Nanobody substitutions at an acylphosphatase surface

Target, an acylphosphatase from Bacteroidota: MKKTISIFVSGKVQGVCYRQSTKSRAIEFGITGFVQNLKNGNVHIIATGTDLQLSQLIEWCRHGPDAAIVQNVEVTEIPLQEFDSFKIIRF

Starting nanobody: EVQLLESGGGEVQPGGSLRLSCAASGFTFHVIASSWYRQAPGKQREWVSTIYMDGRTDYAESVKGRFTISRDNAKNTLYLQMSSLRAEDTAVYYCAKAYYDPSLDDDEDNPYWGQGTLVTVKP

The predicted pose of the binder on its target:
């Protein structure tokens, strides 16, 4: 049973390979969606998967890659959205 | 193909208000994020505001409290309500939208841009 979540990650999370690492972990967990850097310095993730898959991603997001300093991870469920892969989006 | 058309620009006195619209037409991919940018004569284009897929909004510091971004997903239309306008808000305002296009690679240009609508704040 799939659901879609929105994840906002704050801290020192840009310029530390957070997006690339997120894509790798999402693919490993079987998650589709996307990740992007925000103008305010945060990282935003939209992820679709099962509860188990999404729990794995959320837990990883709390730590991030070695160079990151994660201060907060805010998760919100949104209406289900289907994606064919997991992408890095530049905006 | 996606087309974005801004409207609602014009001349206004300081302290006045305008509402900008950006109508989208074309294909039906998921809208990831929608933004307003502006470019004053002789200056670089600067970010104004974004509304994200989950409905959260973010604003440039120079416009917080004066501008409100919103959208109507049924009409594929983005809005910018501008109030307490100042001379420094004079610019061409551009709509930009990012879509989840399955045919695009990670590095390809995503945002589609409108043609712009001019806002002039006169003394």

The site spanned the target's strands and nearby loops, with K23 contributed by a helix. It offered nonpolar side chains, including F8, F34, I46, F83 and F91, among charged ones such as K39, E74 and K87.

All structures and outcomes here came from computer prediction, and none from an assay. Each design was built from, and compared with, the best so far, called the baseline. Substitutions always refer to the binder, and numbering runs sequentially along each chain rather than by an antibody scheme.

1. I32Y and Y100D changed CDR1 and CDR3. I32 had rested against target F34 and I89, while Y100 lay against target F34, F83 and K87 and hydrogen-bonded to D84 and S85. Introduced into the baseline, the pair produced a large loss in predicted binding. No reliable complex emerged. Aspartate probably suited the aromatic patch poorly, though the bulkier residue 32 may also have mattered.

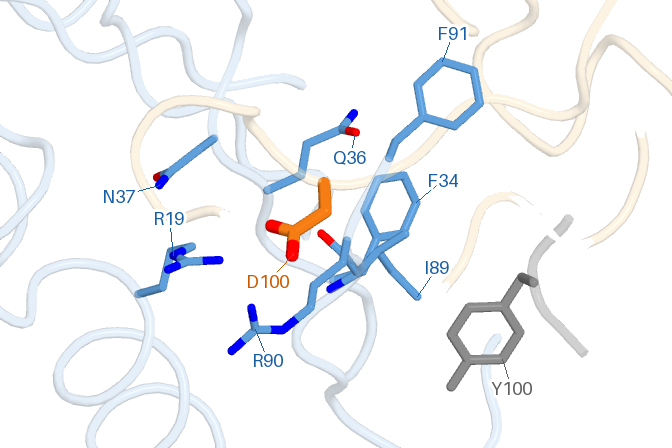
Y100D overlaid on the earlier pose, with the old side chain gray, the new one orange and target residues, including F34, Q36 and I89, blue. In every panel, a dashed line is a polar contact in that particular model; a bond that most other predictions lack is treated as absent in the text.

2. Y100R replaced the same tyrosine, and D105S replaced an aspartate that grazed target K87. With both in place, the baseline was predicted to be much the better binder. The variant's position on the target was uncertain. Arginine might in principle pair with target D84, but presumably could not replace the ring's packing.

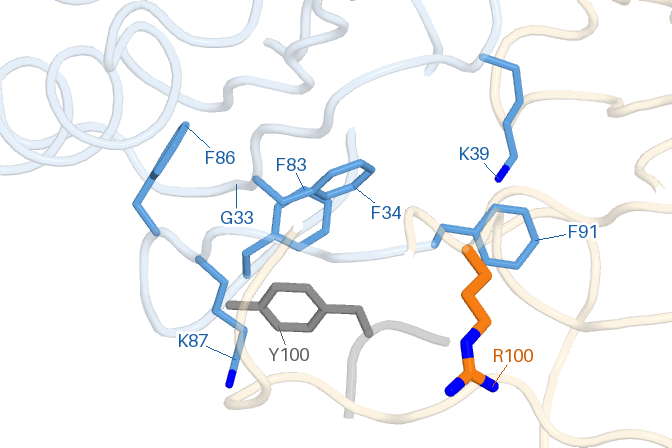
Y100R overlaid on the earlier pose, near target F34, F83 and K87.

3. A33S and N110S altered an alanine lying against target F91 and an asparagine brushing target I89 and R90. In silico, the pair raised affinity, and it became the baseline. S33 only skimmed F91 and S110 had no lasting contact, but binder D101, P102 and D109 gained contacts with target K87, D84 and R90, respectively. The benefit may therefore have come from CDR3 settling differently.

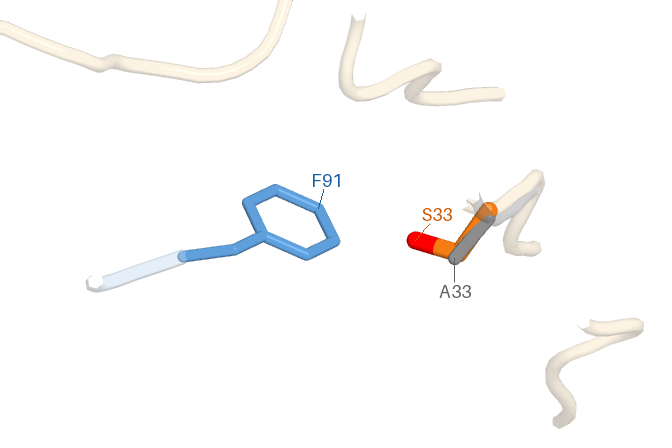
A33S beside target F91.

4. P111G removed a CDR3 proline that sat against target F91. The predicted effect was stronger binding, and the substitution was kept. Glycine hardly reached F91, but binder A96 now did. Binder D106 and S110 formed backbone hydrogen bonds to target R90, while the bonds from binder D101 and D109 disappeared. Glycine's backbone freedom probably let the loop fit more closely.

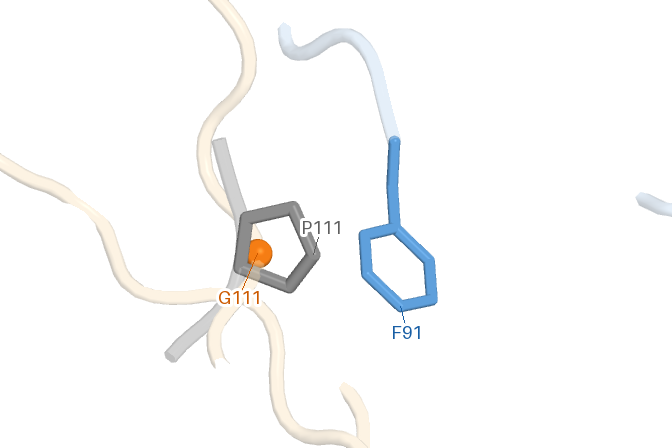
P111G beside target F91.

5. F29G removed a CDR1 ring that had no persistent contact with the target. Incorporating it left predicted affinity about the same, so the baseline stood. Glycine made no lasting contact either, suggesting that this side chain lay outside the interface.

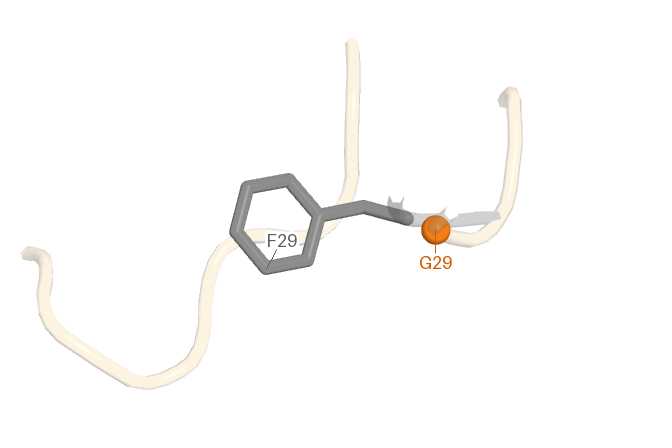
F29G, with no target residue near enough to be drawn.

6. R56D reversed the charge of a CDR2 arginine that lay against target F8 and formed a salt bridge with E74. Introduced into the baseline, it produced a large loss in computed binding. No dependable pose resulted. The shorter, acidic side chain probably gave up the packing and repelled its former partner.

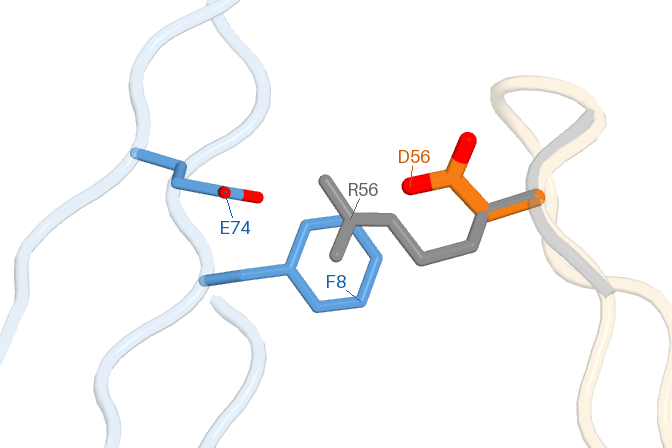
R56D overlaid on the earlier pose, near target F8 and E74.

7. Y100H put a smaller ring where tyrosine had touched target F34, F83 and K87 and bonded to D84 and S85. With this change, the baseline was the far better binder in the prediction. Histidine kept those packing partners and bonded to the backbone of target G33, but lost the bonds to D84 and S85. Tyrosine's reach and hydroxyl thus seemed to matter, beyond simply having a ring.

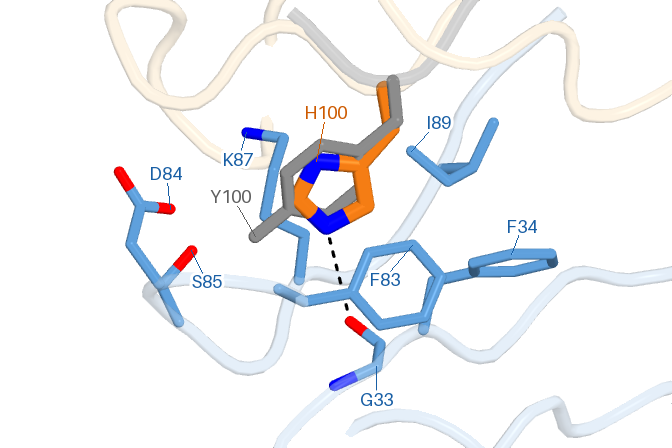
Y100H among target G33, F34, F83, D84, S85 and K87.

8. P102D replaced a CDR3 proline in light contact with target D84. In silico, it lowered affinity sharply. The binder could not be placed with confidence, and so slight a contact did not explain the loss. Proline may have held the loop's shape, or aspartate may have repelled D84.

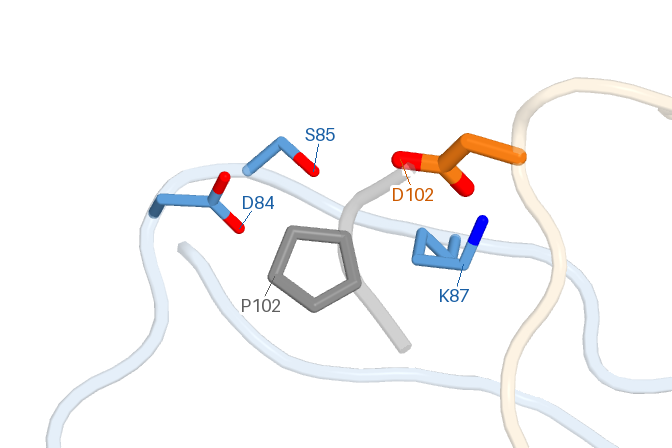
P102D overlaid on the earlier pose, near target D84, S85 and K87.

9. D54G and A98V came together. In CDR2, D54 had hydrogen-bonded to target S6 and touched F8, while A98 in CDR3 met target F91. The expected effect was stronger binding, and both were carried forward. G54 merely brushed target I78, V98 still met F91, and binder Y37 gained packing against target K39. Valine may have filled the space by F91 better, or glycine may have spared the cost of partly burying a charge.

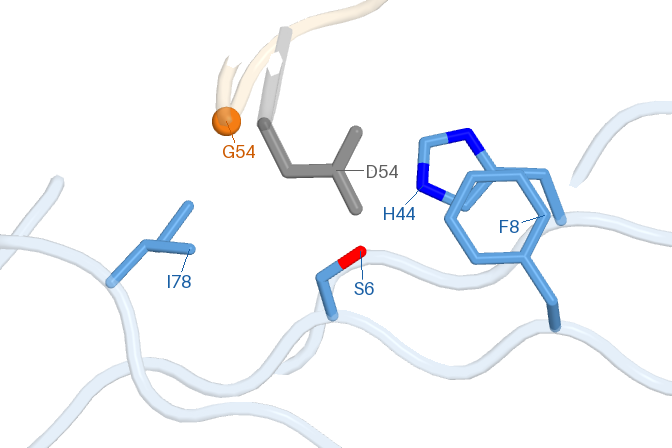
D54G near target S6, F8, H44 and I78.

10. Y52L exchanged a CDR2 tyrosine that rested on target F8 and L38. Incorporating it did not appreciably alter modelled affinity, and tyrosine was retained. Leucine kept both partners and added target H44. Elsewhere, binder D109 reached target F91 and binder Y37 left target K39. Nonpolar packing apparently sufficed at position 52, with or without a ring.

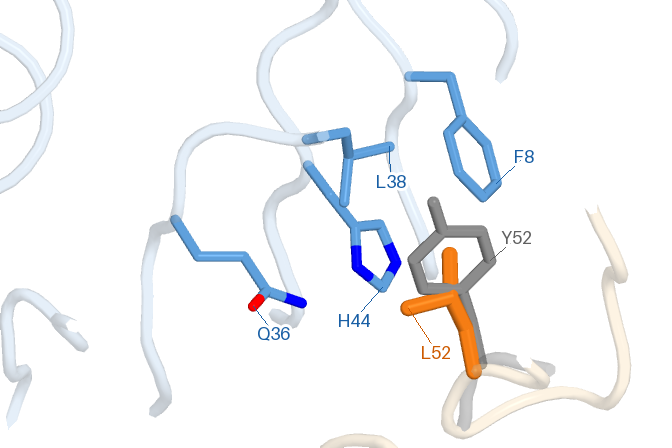
Y52L near target F8, L38 and H44.

11. D58E and D106N changed two aspartates. D58 in CDR2 had hydrogen-bonded to target N40. D106 in CDR3 had formed a salt bridge with target K23 and hydrogen bonds with I88 and R90. Introduced into the baseline, the pair produced a loss in predicted binding. E58 kept its bond, and N106 still touched K23 and bonded to I88, but lost the salt bridge and the R90 bond. The missing charge was the likelier cause, although binder D107 gained a salt bridge with R90.

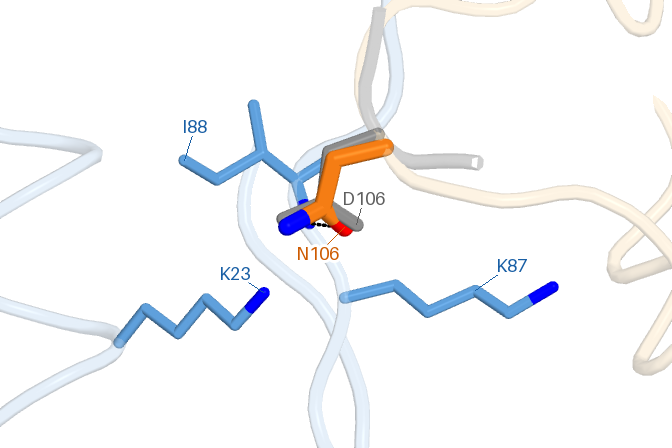
D106N near target K23, K87 and I88.

12. Y52W and M53Q altered neighbours in CDR2. Y52 had touched target F8 and L38, and M53 had nestled among target F34, I46, I78 and F83. With both made, the baseline was expected to bind far better. W52 kept its partners and added target H44, whereas Q53 traded all its packing for a hydrogen bond to target Q81. Binder H30 also lost its contacts. A polar amide probably suited this hydrophobic pocket poorly.

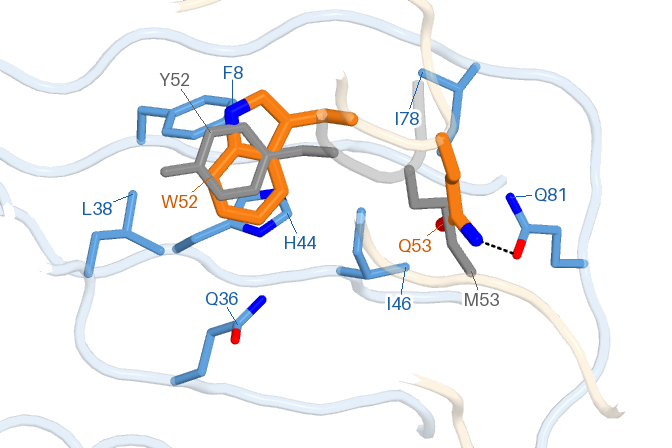
M53Q and Y52W near target F8, L38, H44, I46, I78 and Q81.

13. Y52K and Y100D put charges in place of two tyrosines, the first against target F8 and L38, the second against target F34, F83 and K87. In silico, affinity fell steeply. No trustworthy pose was found. Both charges probably fitted badly against nonpolar surfaces, though their effects could not be separated.

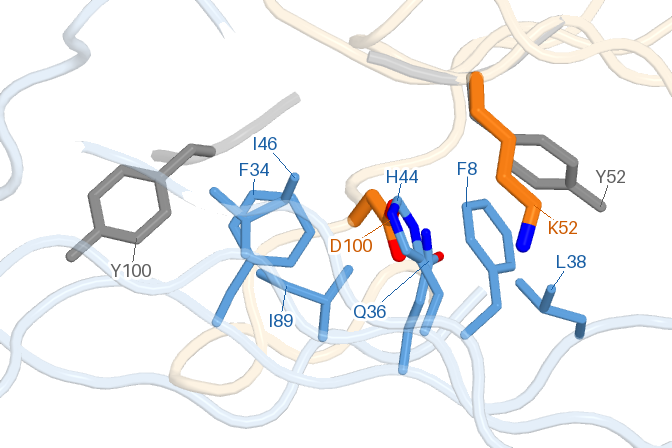
Y100D and Y52K overlaid on the earlier pose, near target F8, F34 and L38.

14. M53L changed the methionine among target F34, I46, I78 and F83, and E108Y changed a CDR3 glutamate that skimmed target R90. The predicted effect was weaker binding. Leucine held F34 and I46 but missed I78 and F83, Y108 remained marginal, and binder Y37 lost its packing on target K39. Branched leucine perhaps lacked the reach to span the pocket.

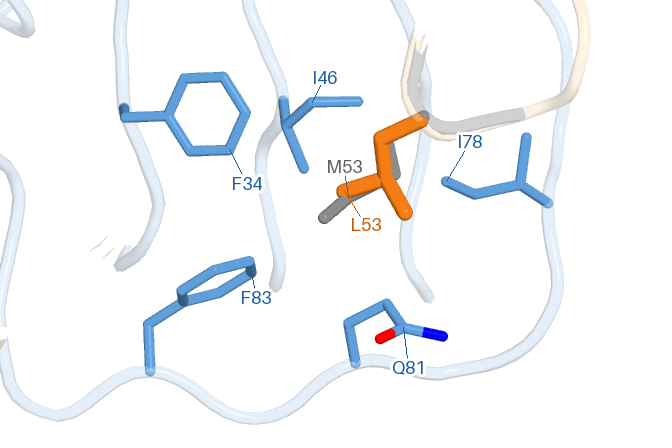
M53L near target F34, I46, I78 and F83.

15. D106Q and G111L both lay in CDR3. D106 had engaged target K23, I88 and R90, while G111 scarcely met target R90 and F91. Incorporating them greatly reduced computed affinity. Q106 only grazed target K23 and F86, although binder D107 took over bonds to K23 and R90. L111 settled against F91, while binder A96 lost that contact and binder S110 lost its bond to R90. The loop seemed to have shifted unfavorably, through either substitution or both.

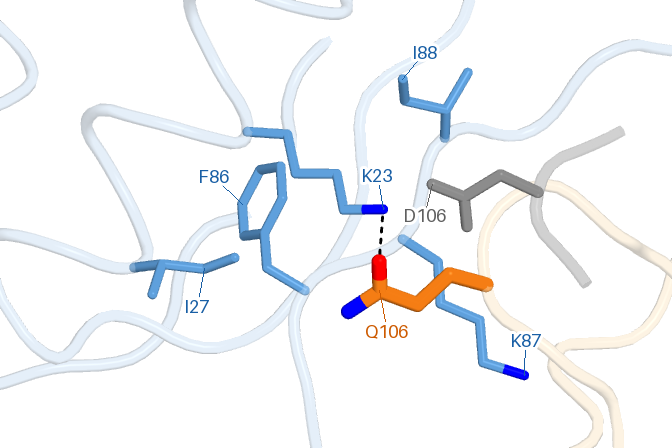
D106Q near target K23, F86 and I88.

16. L104I and D106L changed a leucine whose backbone bonded to target K87 and the aspartate paired with target K23. Introduced into the baseline, they produced a large loss in modelled binding. I104 preserved the backbone bond, but L106 gave up the aspartate's contacts and merely brushed K87. Leucine can neither pair with a charge nor hydrogen-bond through its side chain, making position 106 the likelier cause.

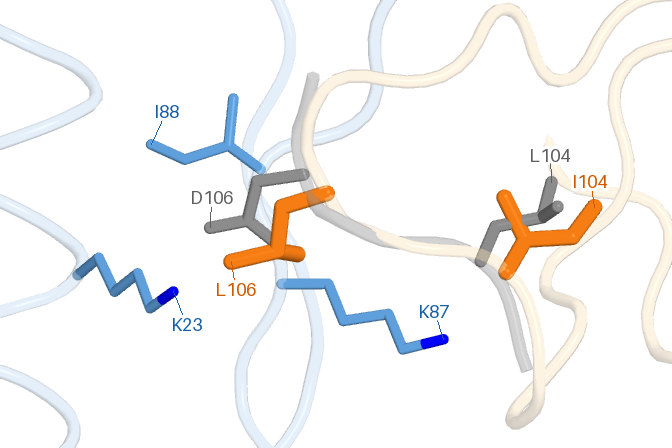
D106L and L104I near target K23, K87 and I88.

17. M53W enlarged the residue in the target's F34 pocket, and V98K put a charge where valine had met target F91. With these made, the baseline was predicted to bind far more strongly. W53 exchanged target I78 for Q81, and binder H30 lost its hold on target E82 and F83. K98 lay along target I89, R90 and F91 and bonded to the R90 backbone. Those extra contacts may have been outweighed by crowding from tryptophan or partial burial of lysine's charge.

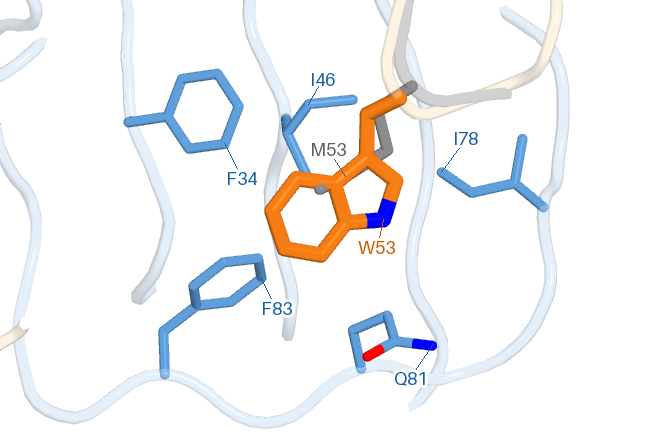
M53W near target F34, I46, I78, Q81 and F83.

18. H30S and I32L altered CDR1. H30 had hydrogen-bonded to target Q81 and the E82 backbone and touched F83, while I32 rested on target F34 and I89. In silico, the pair lowered affinity greatly. S30 hardly reached Q81, L32 kept both partners, and binder M53 lost target F34. Serine was probably too short to stand in for histidine, though leucine's different shape may also have disturbed the packing.

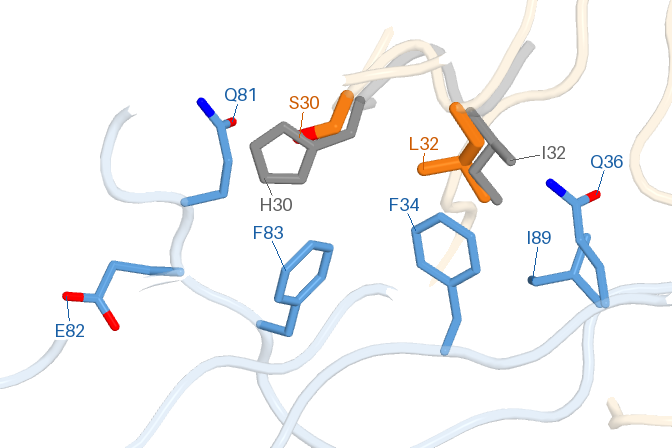
I32L and H30S near target F34, Q81, E82, F83 and I89.

19. M53L was paired with G111Q, changing the pocket methionine and the glycine lightly touching target R90 and F91. The expected effect was weaker binding. Leucine again missed target I78 and F83, though it reached Q81. Q111 lay against F91, while binder framework residues Y37 and W47 lost their packing on the target. An incompletely filled pocket was a plausible cause, but M53L was never tested alone.

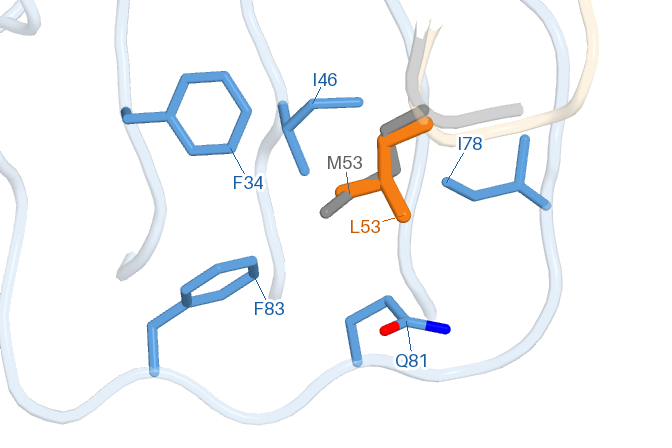
M53L among target F34, I46, I78, Q81 and F83.

The best design overall was design 9, which carried A33S, D54G, A98V, N110S and P111G and was predicted to bind far better than the starting nanobody.

Its sequence: EVQLLESGGGEVQPGGSLRLSCAASGFTFHVISSSWYRQAPGKQREWVSTIYMGGRTDYAESVKGRFTISRDNAKNTLYLQMSSLRAEDTAVYYCAKVYYDPSLDDDEDSGYWGQGTLVTVKP

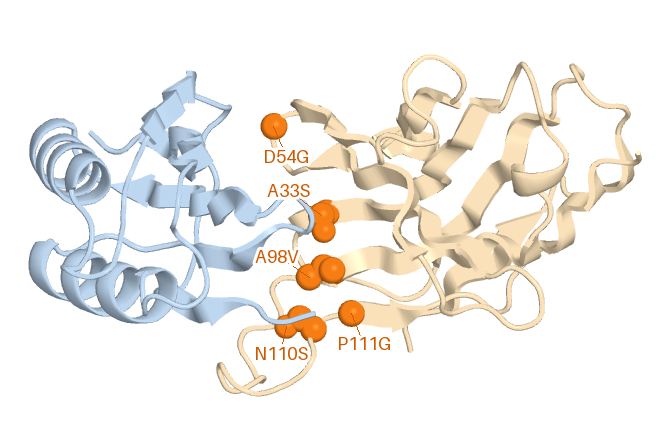
The whole final complex, with the target pale blue, the binder pale orange and side chains that differ from the start as orange spheres.

The predictions favored a binder that covered the target's hydrophobic patches and met specific polar partners around them. Single substitutions gave the clearest evidence: tyrosine at binder position 100 to pack against target F34 and F83 while bonding to D84 and S85, arginine at 56 to pair with target E74, and proline at 102 and glycine at 111, probably to shape CDR3.

Paired substitutions suggested, less firmly, flexible methionine at binder position 53, aspartate at 106 facing target K23, histidine at 30 beside target Q81, and a compact nonpolar residue such as valine at 98 against target F91. Binder position 52 accepted tyrosine or leucine, and position 29 tolerated losing its side chain. The predictions disfavored charged or strongly polar groups on the hydrophobic patches, loss of the charges at binder positions 56 and 106, and designs with larger side chains at 111, even when those changes added contacts of their own.